Reading the interface of a minibinder for a hemerythrin domain

An arginine projects from a helix at this site, offering both a positive charge and a long stem to pack against. The target is a hemerythrin HHE cation binding domain-containing protein from Burkholderiaceae, and the binder is a helical protein of 90 residues.

Target sequence: MSLTTILKGEHQEIFRLLEACRDLGLTDAGRAKLKEAKALVMAHLAREDRSLYPQMQQHAVTKDLATSYASEMKGISQEVLTFFDSLERGKTGMDFARQMGAAIVHLRQRMTREEIRLYPAFDQHCA

Starting binder: SESELERMKKILEKQFGFLPQEVKDKIIKVFDKAEKGEPFGEEDGKVIKEVLSYFSEAEADNLHFHVVMHFPNLAPLFEKELEKWLKRRQ

Folding the sequences together gives this model.
């Protein structure tokens, strides 16, 4: 199974878990599901950092694209992980739900762009 | 695919089943307006206030979460009533 096939599969599972969280709400079941989503997001980002970006950054054709995506994804990753950490500590309130909604939308937009541009460039030049 | 209103009806039954049925019926009408994009009036705020009167803070936060996720256009009105309700409890 190719690296980008694995990465796309992780995207699908991440969003499956986030949809379950959305429907379960701020309950023990929802928090447990969100913890599961956090673990998968962390493992996914580590796989990209270990296996995707270093190879793309070694090729002149993909170097600038990879640097741009890695920089943007690092910022998104910190925002999302900070959000997961605050939820795990039991933080709630009116800003929390909006932050979660924004994080989910932001992550979805980014992962879609990875599948449309970043991963095809990897497959074409690095695989 | 299931509408946001149908998802919220299931959530009400599963997680807020303790609410009297007439109260559930009132808030479902508010969610229906939200799904259709209809404007909210004073009466919708009164329904939200009534619903909150049955809740702990955890239950109120949970319903607020679902409102933000499923009916973002309703969230400002819900949050206005929630803020008033939290102040009265302090």
């Amino acid at each position: 199974m190719s690296l980008t096939t694995i990465l796309k599969g992780e995207h699908q599972e991440i969003f499956r878990l986030l949809e379950a969280c959305r429907d379960l709400g701020l309950t023990d079941a929802g928090r447990a599901k969100l913890k599961e989503a956090k673990a998968l997001v962390m493992a996914h980002l580590a796989r990209e950092d270990r296996s995707l970006y270093p190879q793309m950054q070694q090729h002149a054709v993909t170097k600038d694209l990879a640097t741009s995506y890695a920089s943007e994804m690092k910022g998104i990753s910190q925002e999302v992980l900070t959000f997961f950490d605050s939820l795990e500590r039991g933080k709630t309130g009116m800003d929390f739900a909006r932050q979660m909604g924004a994080a989910i939308v932001h992550l979805r937009q980014r992962m879609t762009r990875e599948e449309i541009r970043l991963y095809p460039a990897f497959d074409q030049h690095c695989a | 695919s299931e509408s946001e209103l149908e998802r919220m009806k299931k959530i009400l039954e599963k997680q807020f089943g303790f609410l009297p049925q007439e109260v559930k019926d009132k808030i479902i009408k508010v969610f229906d307006k939200a799904e259709k994009g209809e404007p909210f009036g004073e009466e919708d705020g009164k329904v939200i206030k009534e619903v909150l009167s049955y809740f702990s803070e955890a239950e109120a936060d949970n319903l607020h979460f679902h409102v933000v996720m499923h009916f973002p256009n309703l969230a400002p009105l819900f949050e206005k009533e929630l803020e008033k309700w939290l102040k009265r409890r302090q």

That arginine is the target's Arg22. The site also takes in the nearby loop around Leu26 and a helix bearing Met94, Ala97 and Arg98. All structures and outcomes here are predictions, with no measured affinity behind them. Each variant is made from the running best and compared with it. Substituted residues belong to the binder, and the residues they touch belong to the target.

1. What comes of changing histidine 70 to leucine? His70, on the binder's fourth helix, hydrogen-bonds to Arg22 and packs against it. The variant comes out behind in the prediction, with no reliable placement on the target. Leucine's side chain cannot make that hydrogen bond, which may explain the loss.

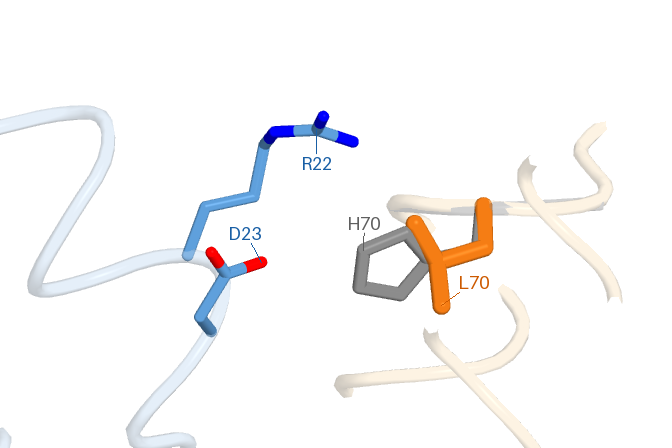
Histidine 70 to leucine, overlaid on the earlier pose near target Arg22 and Asp23, with the old side chain gray, the new one orange and target residues blue. Only one of the repeated predictions is pictured each time, with dashes for its possible hydrogen bonds; the text goes by what most predictions agree on, which may be fewer bonds.

2. How do isoleucine 11 to leucine and histidine 66 to alanine fare together? Ile11, on the first helix, grazes Asp23, while His66, on the fourth, brushes Arg22 through Gly25. The pair falls behind, and its binding position is uncertain. Such light contacts offer little explanation.

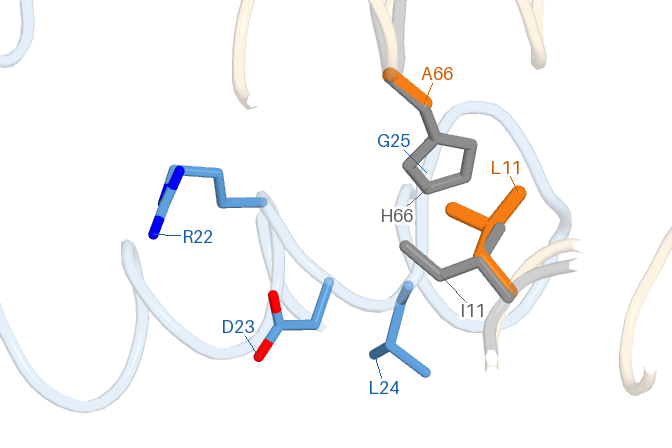
Isoleucine 11 to leucine and histidine 66 to alanine, overlaid on the earlier pose near target Arg22 through Gly25.

3. What about glutamate 59 to glutamine with aspartate 61 to isoleucine? On the fourth helix, Glu59 has no lasting contact, and Asp61 skims Leu26, Thr92 and Gly93. This variant comes out ahead in the prediction and becomes the running best. Ile61 rests on Gly93, while Gln59 still has no regular partner. A nonpolar side chain plausibly suits the exposed backbone at a glycine, though neither substitution is tested alone.

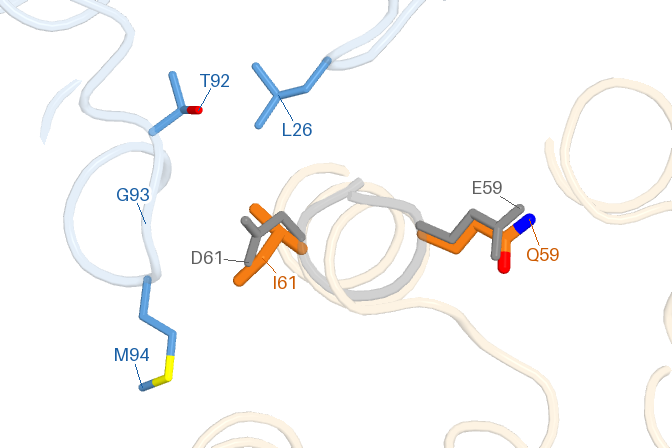
Aspartate 61 to isoleucine and glutamate 59 to glutamine, with target Leu26, Thr92, Gly93 and Met94.

4. What follows from phenylalanine 65 to aspartate and leucine 82 to threonine? Phe65 lies among Arg22, Gly25, Leu26, Phe96, Ala97 and Met100, and Leu82, on the fifth helix, leans on Met94. The prediction puts the variant far behind, without a dependable pose. Both substitutions remove nonpolar surface, and burying aspartate's charge is probably costly.

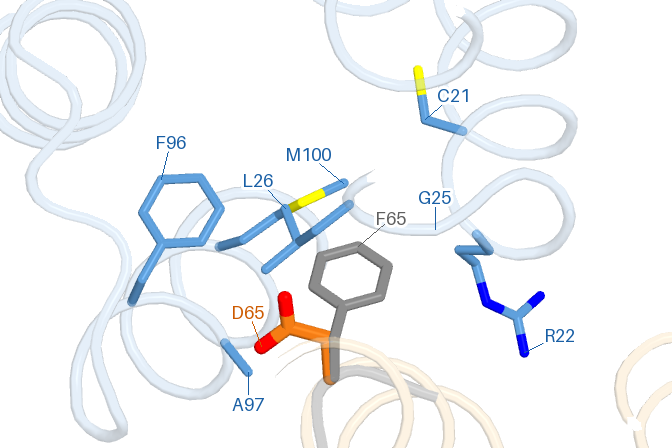
Phenylalanine 65 to aspartate, overlaid on the earlier pose near target Arg22, Leu26, Ala97 and Met100.

5. Where does isoleucine 11 to leucine lead when paired with valine 68 to lysine? Ile11 grazes Asp23, and Val68, on the fourth helix, packs against Ala97. The result is far behind, with no settled pose. Lysine may bring an unwelcome charge close to Arg98, but Leu11 has now appeared in two losing pairs and could share the blame.

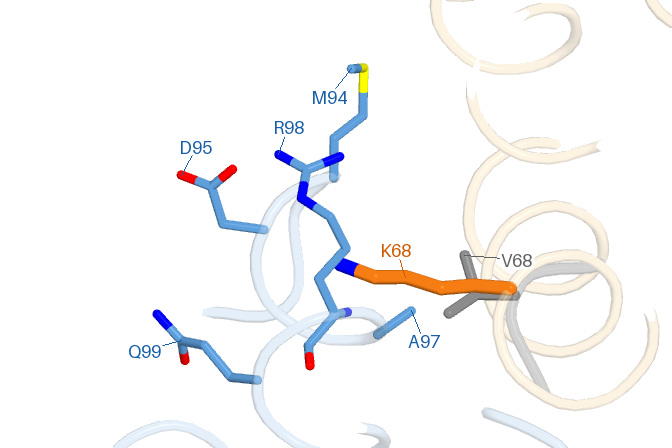
Valine 68 to lysine, overlaid on the earlier pose near target Met94, Ala97 and Arg98.

6. What is the effect of glutamine 15 to arginine with histidine 70 to tyrosine? Gln15, on the first helix, hydrogen-bonds to the Leu24 backbone. His70 packs on Arg22 and bonds to both its side chain and backbone. The variant lands far behind and cannot be placed with confidence. Both replacements are larger and may not fit the geometry those bonds need.

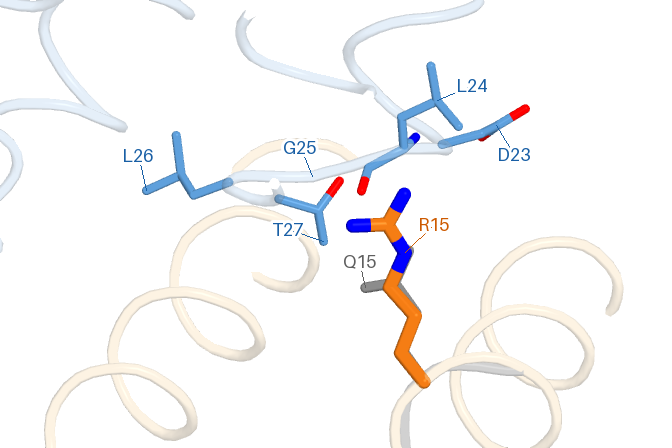
Glutamine 15 to arginine, overlaid on the earlier pose near target Asp23 through Thr27.

7. How does asparagine 62 to phenylalanine compare? Asn62, on the fourth helix, hydrogen-bonds to the backbone of Leu26. This single substitution comes out far behind in the prediction, leaving the pose in doubt. The ring probably crowds the loop while depriving its backbone of a polar partner.

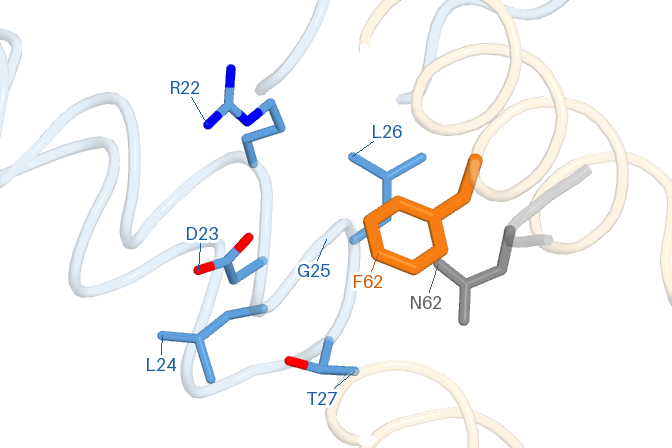
Asparagine 62 to phenylalanine, with target Arg22 through Thr27.

8. What happens with glutamate 4 to glutamine and glutamine 15 to phenylalanine? Glu4, on the first helix, forms a salt bridge with Arg22, and Gln15 bonds to the Leu24 backbone. Together they finish far behind, with no trustworthy pose. Glutamine lacks the charge for the bridge and phenylalanine cannot make the bond, so either could be responsible.

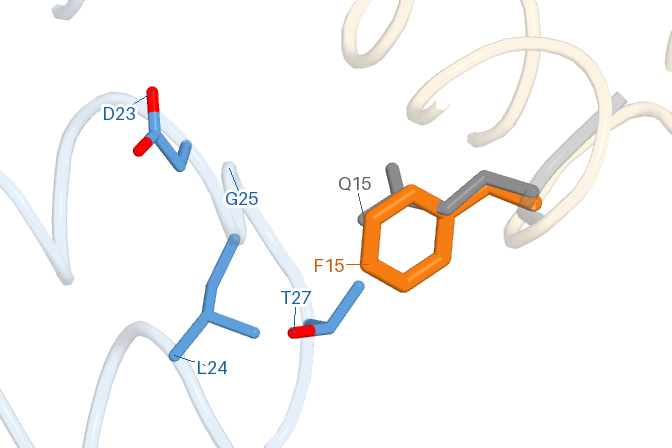
Glutamine 15 to phenylalanine, with target Asp23, Leu24, Gly25 and Thr27.

9. What do valine 68 to isoleucine and glutamate 79 to methionine bring? Val68 touches Ala97, while Glu79, on the fifth helix, packs on Met94 and forms a salt bridge with Arg98. The prediction places this variant ahead, making it the running best. Ile68 reaches Met100, Gly101 and Ile104, and Met79 lies against Ala97 and Arg98. The binder's Glu57 gains hydrogen bonds to Thr92 and Gly93, while its Phe65 leaves Arg22 and Ala97. Added nonpolar packing may outweigh the lost bridge, but this pair cannot show which substitution helps.

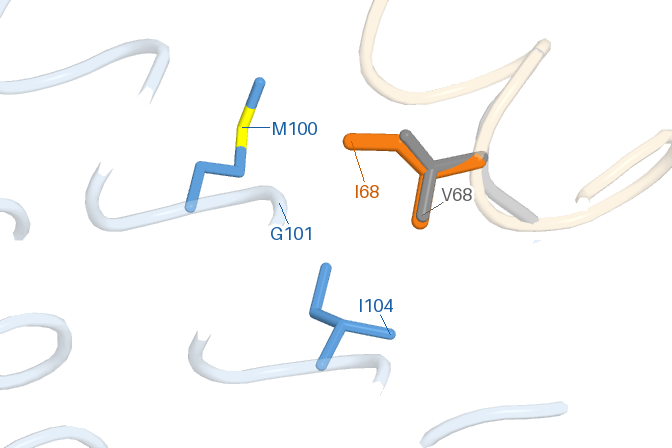
Valine 68 to isoleucine, with the old binder overlaid on the new pose near target Met100, Gly101 and Ile104.

10. How does the design respond to glutamate 4 to tyrosine and histidine 64 to tyrosine? Glu4 pairs with Arg22, and His64, on the fourth helix, now packs on Met100. The variant drops far behind. Tyr64 spreads over Ala97, Met100 and Gly101, but Tyr4 only grazes Arg108. The binder's Gln15 and Phe65 also lose their hold on Leu24 through Leu26, suggesting that the new packing comes at the loop's expense.

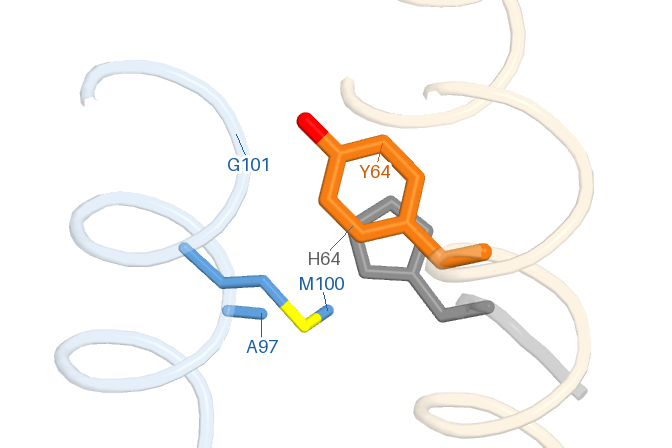
Histidine 64 to tyrosine, with target Ala97, Met100 and Gly101.

11. What does isoleucine 11 to glutamate do? Ile11 makes only glancing contact with Arg22 and Asp23. In the prediction the variant is far behind, and no clear pose emerges. Repulsion from Asp23 is possible, as is disturbed packing within the binder, which might also account for the losses involving Leu11.

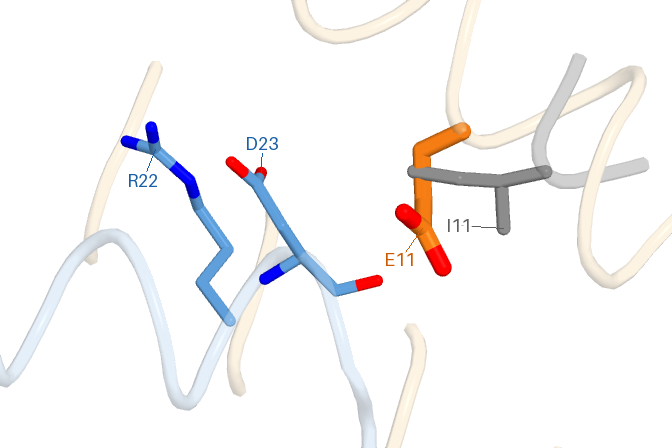
Isoleucine 11 to glutamate, with target Arg22 and Asp23.

12. What results from arginine 7 to aspartate with histidine 70 to aspartate? Arg7, on the first helix, forms a salt bridge with Glu19 but sits near the like-charged Arg22. His70 packs on Arg22 and bonds to its backbone. The pair comes out behind. Asp7 finds no steady partner, and Asp70 pairs with Arg22 but approaches the negative Glu19. The binder's Glu4 loses its own bridge, and its Gln15 and Asn62 lose their bonds to Leu24 and Leu26. One new charge pair apparently cannot repay all this.

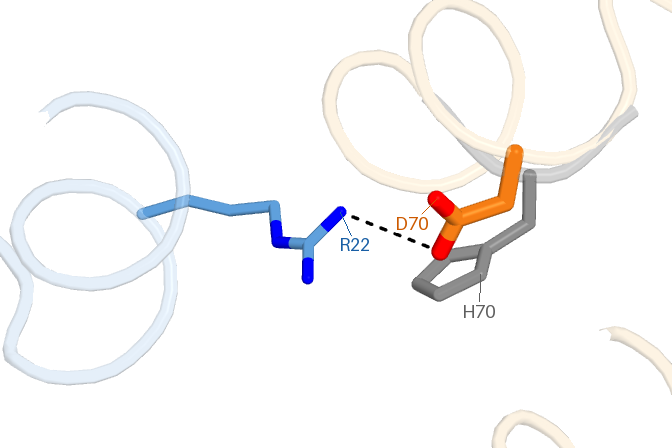
Histidine 70 to aspartate, with the old binder overlaid on the new pose near target Arg22.

13. What about methionine 79 to glutamate? Met79 rests against Ala97 and Arg98. Restoring the original residue comes out far ahead in the prediction and gives a new running best. Glu79 again packs on Met94 and bridges to Arg98, probably because it combines reach with the complementary charge. The binder's Ile61 settles on Gly93 and Met94, and its Gln15 gains a bond to the Asp23 backbone, although its Glu57 loses its bonds. This also points to Ile68 as the helpful substitution in variant 9.

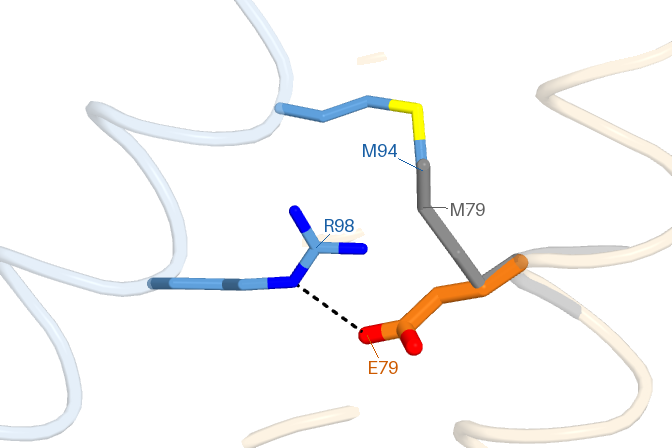
Methionine 79 to glutamate, with the old binder overlaid on the new pose near target Met94 and Arg98.

14. How do isoleucine 68 to valine and glutamate 79 to aspartate fare? Ile68 now packs on Ala97 and Arg98, while Glu79 holds Met94 and Arg98. The shorter pair ends up far behind. Asp79 keeps the packing and the salt bridge, but Val68 touches only Ala97, and the binder's Phe65 and Met69 lose Ile104 and Gly101, respectively. Side-chain length seems to matter, though the two effects cannot be separated.

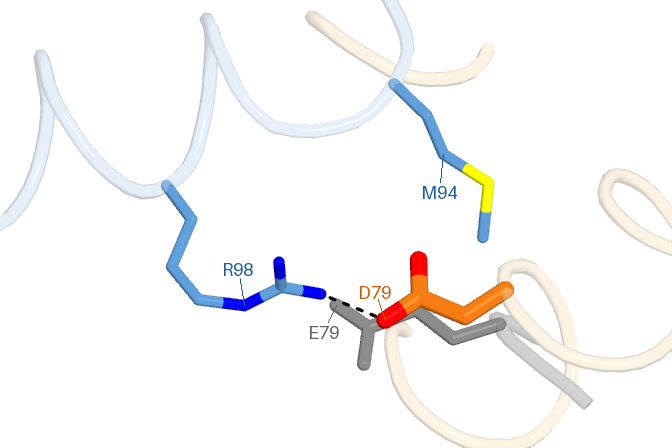
Glutamate 79 to aspartate, with target Met94 and Arg98.

15. What comes of glutamine 15 to asparagine with glutamate 79 to methionine? Gln15 bonds to the backbones of Asp23 and Leu24, and Glu79 contacts Met94 and Arg98. The prediction leaves this variant far behind. Asn15 merely brushes Asp23, presumably too short to bond, and Met79 packs on Ala97 and Arg98 without a salt bridge. Variant 13 already shows a large cost for Met79, so the share due to Asn15 is unclear.

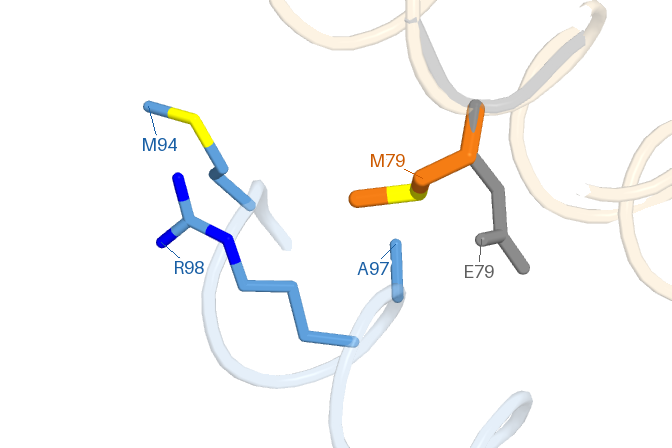
Glutamate 79 to methionine, with the old binder overlaid on the new pose near target Met94, Ala97 and Arg98.

16. What follows from phenylalanine 65 to histidine and leucine 86 to phenylalanine? Phe65 packs against Arg22, Gly25, Leu26, Met100 and Ile104, and Leu86, on the fifth helix, touches Met94. The variant comes out far behind, its placement unresolved. Histidine may be too polar for that patch, or phenylalanine too bulky beside Met94.

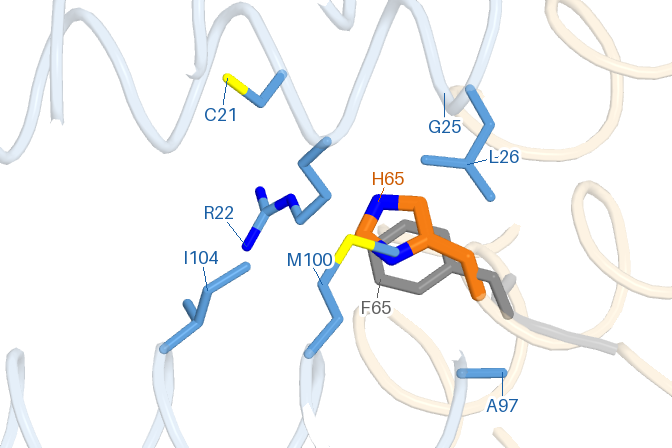
Phenylalanine 65 to histidine, with target Arg22, Leu26, Met100 and Ile104.

The best design overall is variant 13, which comes out far ahead of the start with a confidently predicted interface. It carries glutamate 59 to glutamine, aspartate 61 to isoleucine and valine 68 to isoleucine.

Final binder: SESELERMKKILEKQFGFLPQEVKDKIIKVFDKAEKGEPFGEEDGKVIKEVLSYFSEAQAINLHFHVIMHFPNLAPLFEKELEKWLKRRQ

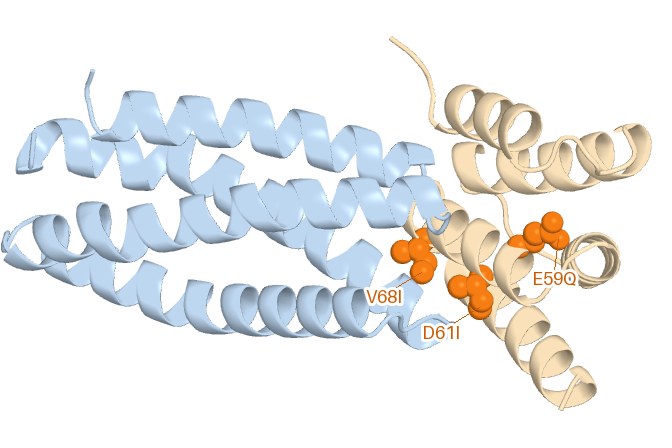
The final complex, with the target pale blue, the binder pale orange and the side chains that differ from the start as orange spheres.

The predictions favor a nonpolar center on the binder's fourth helix: Phe65 against Leu26, Met100 and Ile104, and isoleucines at 61 and 68 against Gly93, Met94, Ala97 and Arg98. The binder's Met69 adds packing on Arg22 and Ile104, while its His64, Leu82 and Leu86 surround Met94.

Around that center, they favor polar side chains of suitable length. The binder's Glu79 pairs with the target's Arg98, Glu4 and His70 engage Arg22, and Gln15 and Asn62 bond to the backbone from Asp23 to Leu26. They disfavor leucine at binder position 70, methionine at 79, phenylalanine at 62 and glutamate at 11. On the weaker evidence of paired substitutions, they also argue against polar residues at 65, lysine at 68, shortening 68 and 79 together, and replacing Glu4 or Gln15.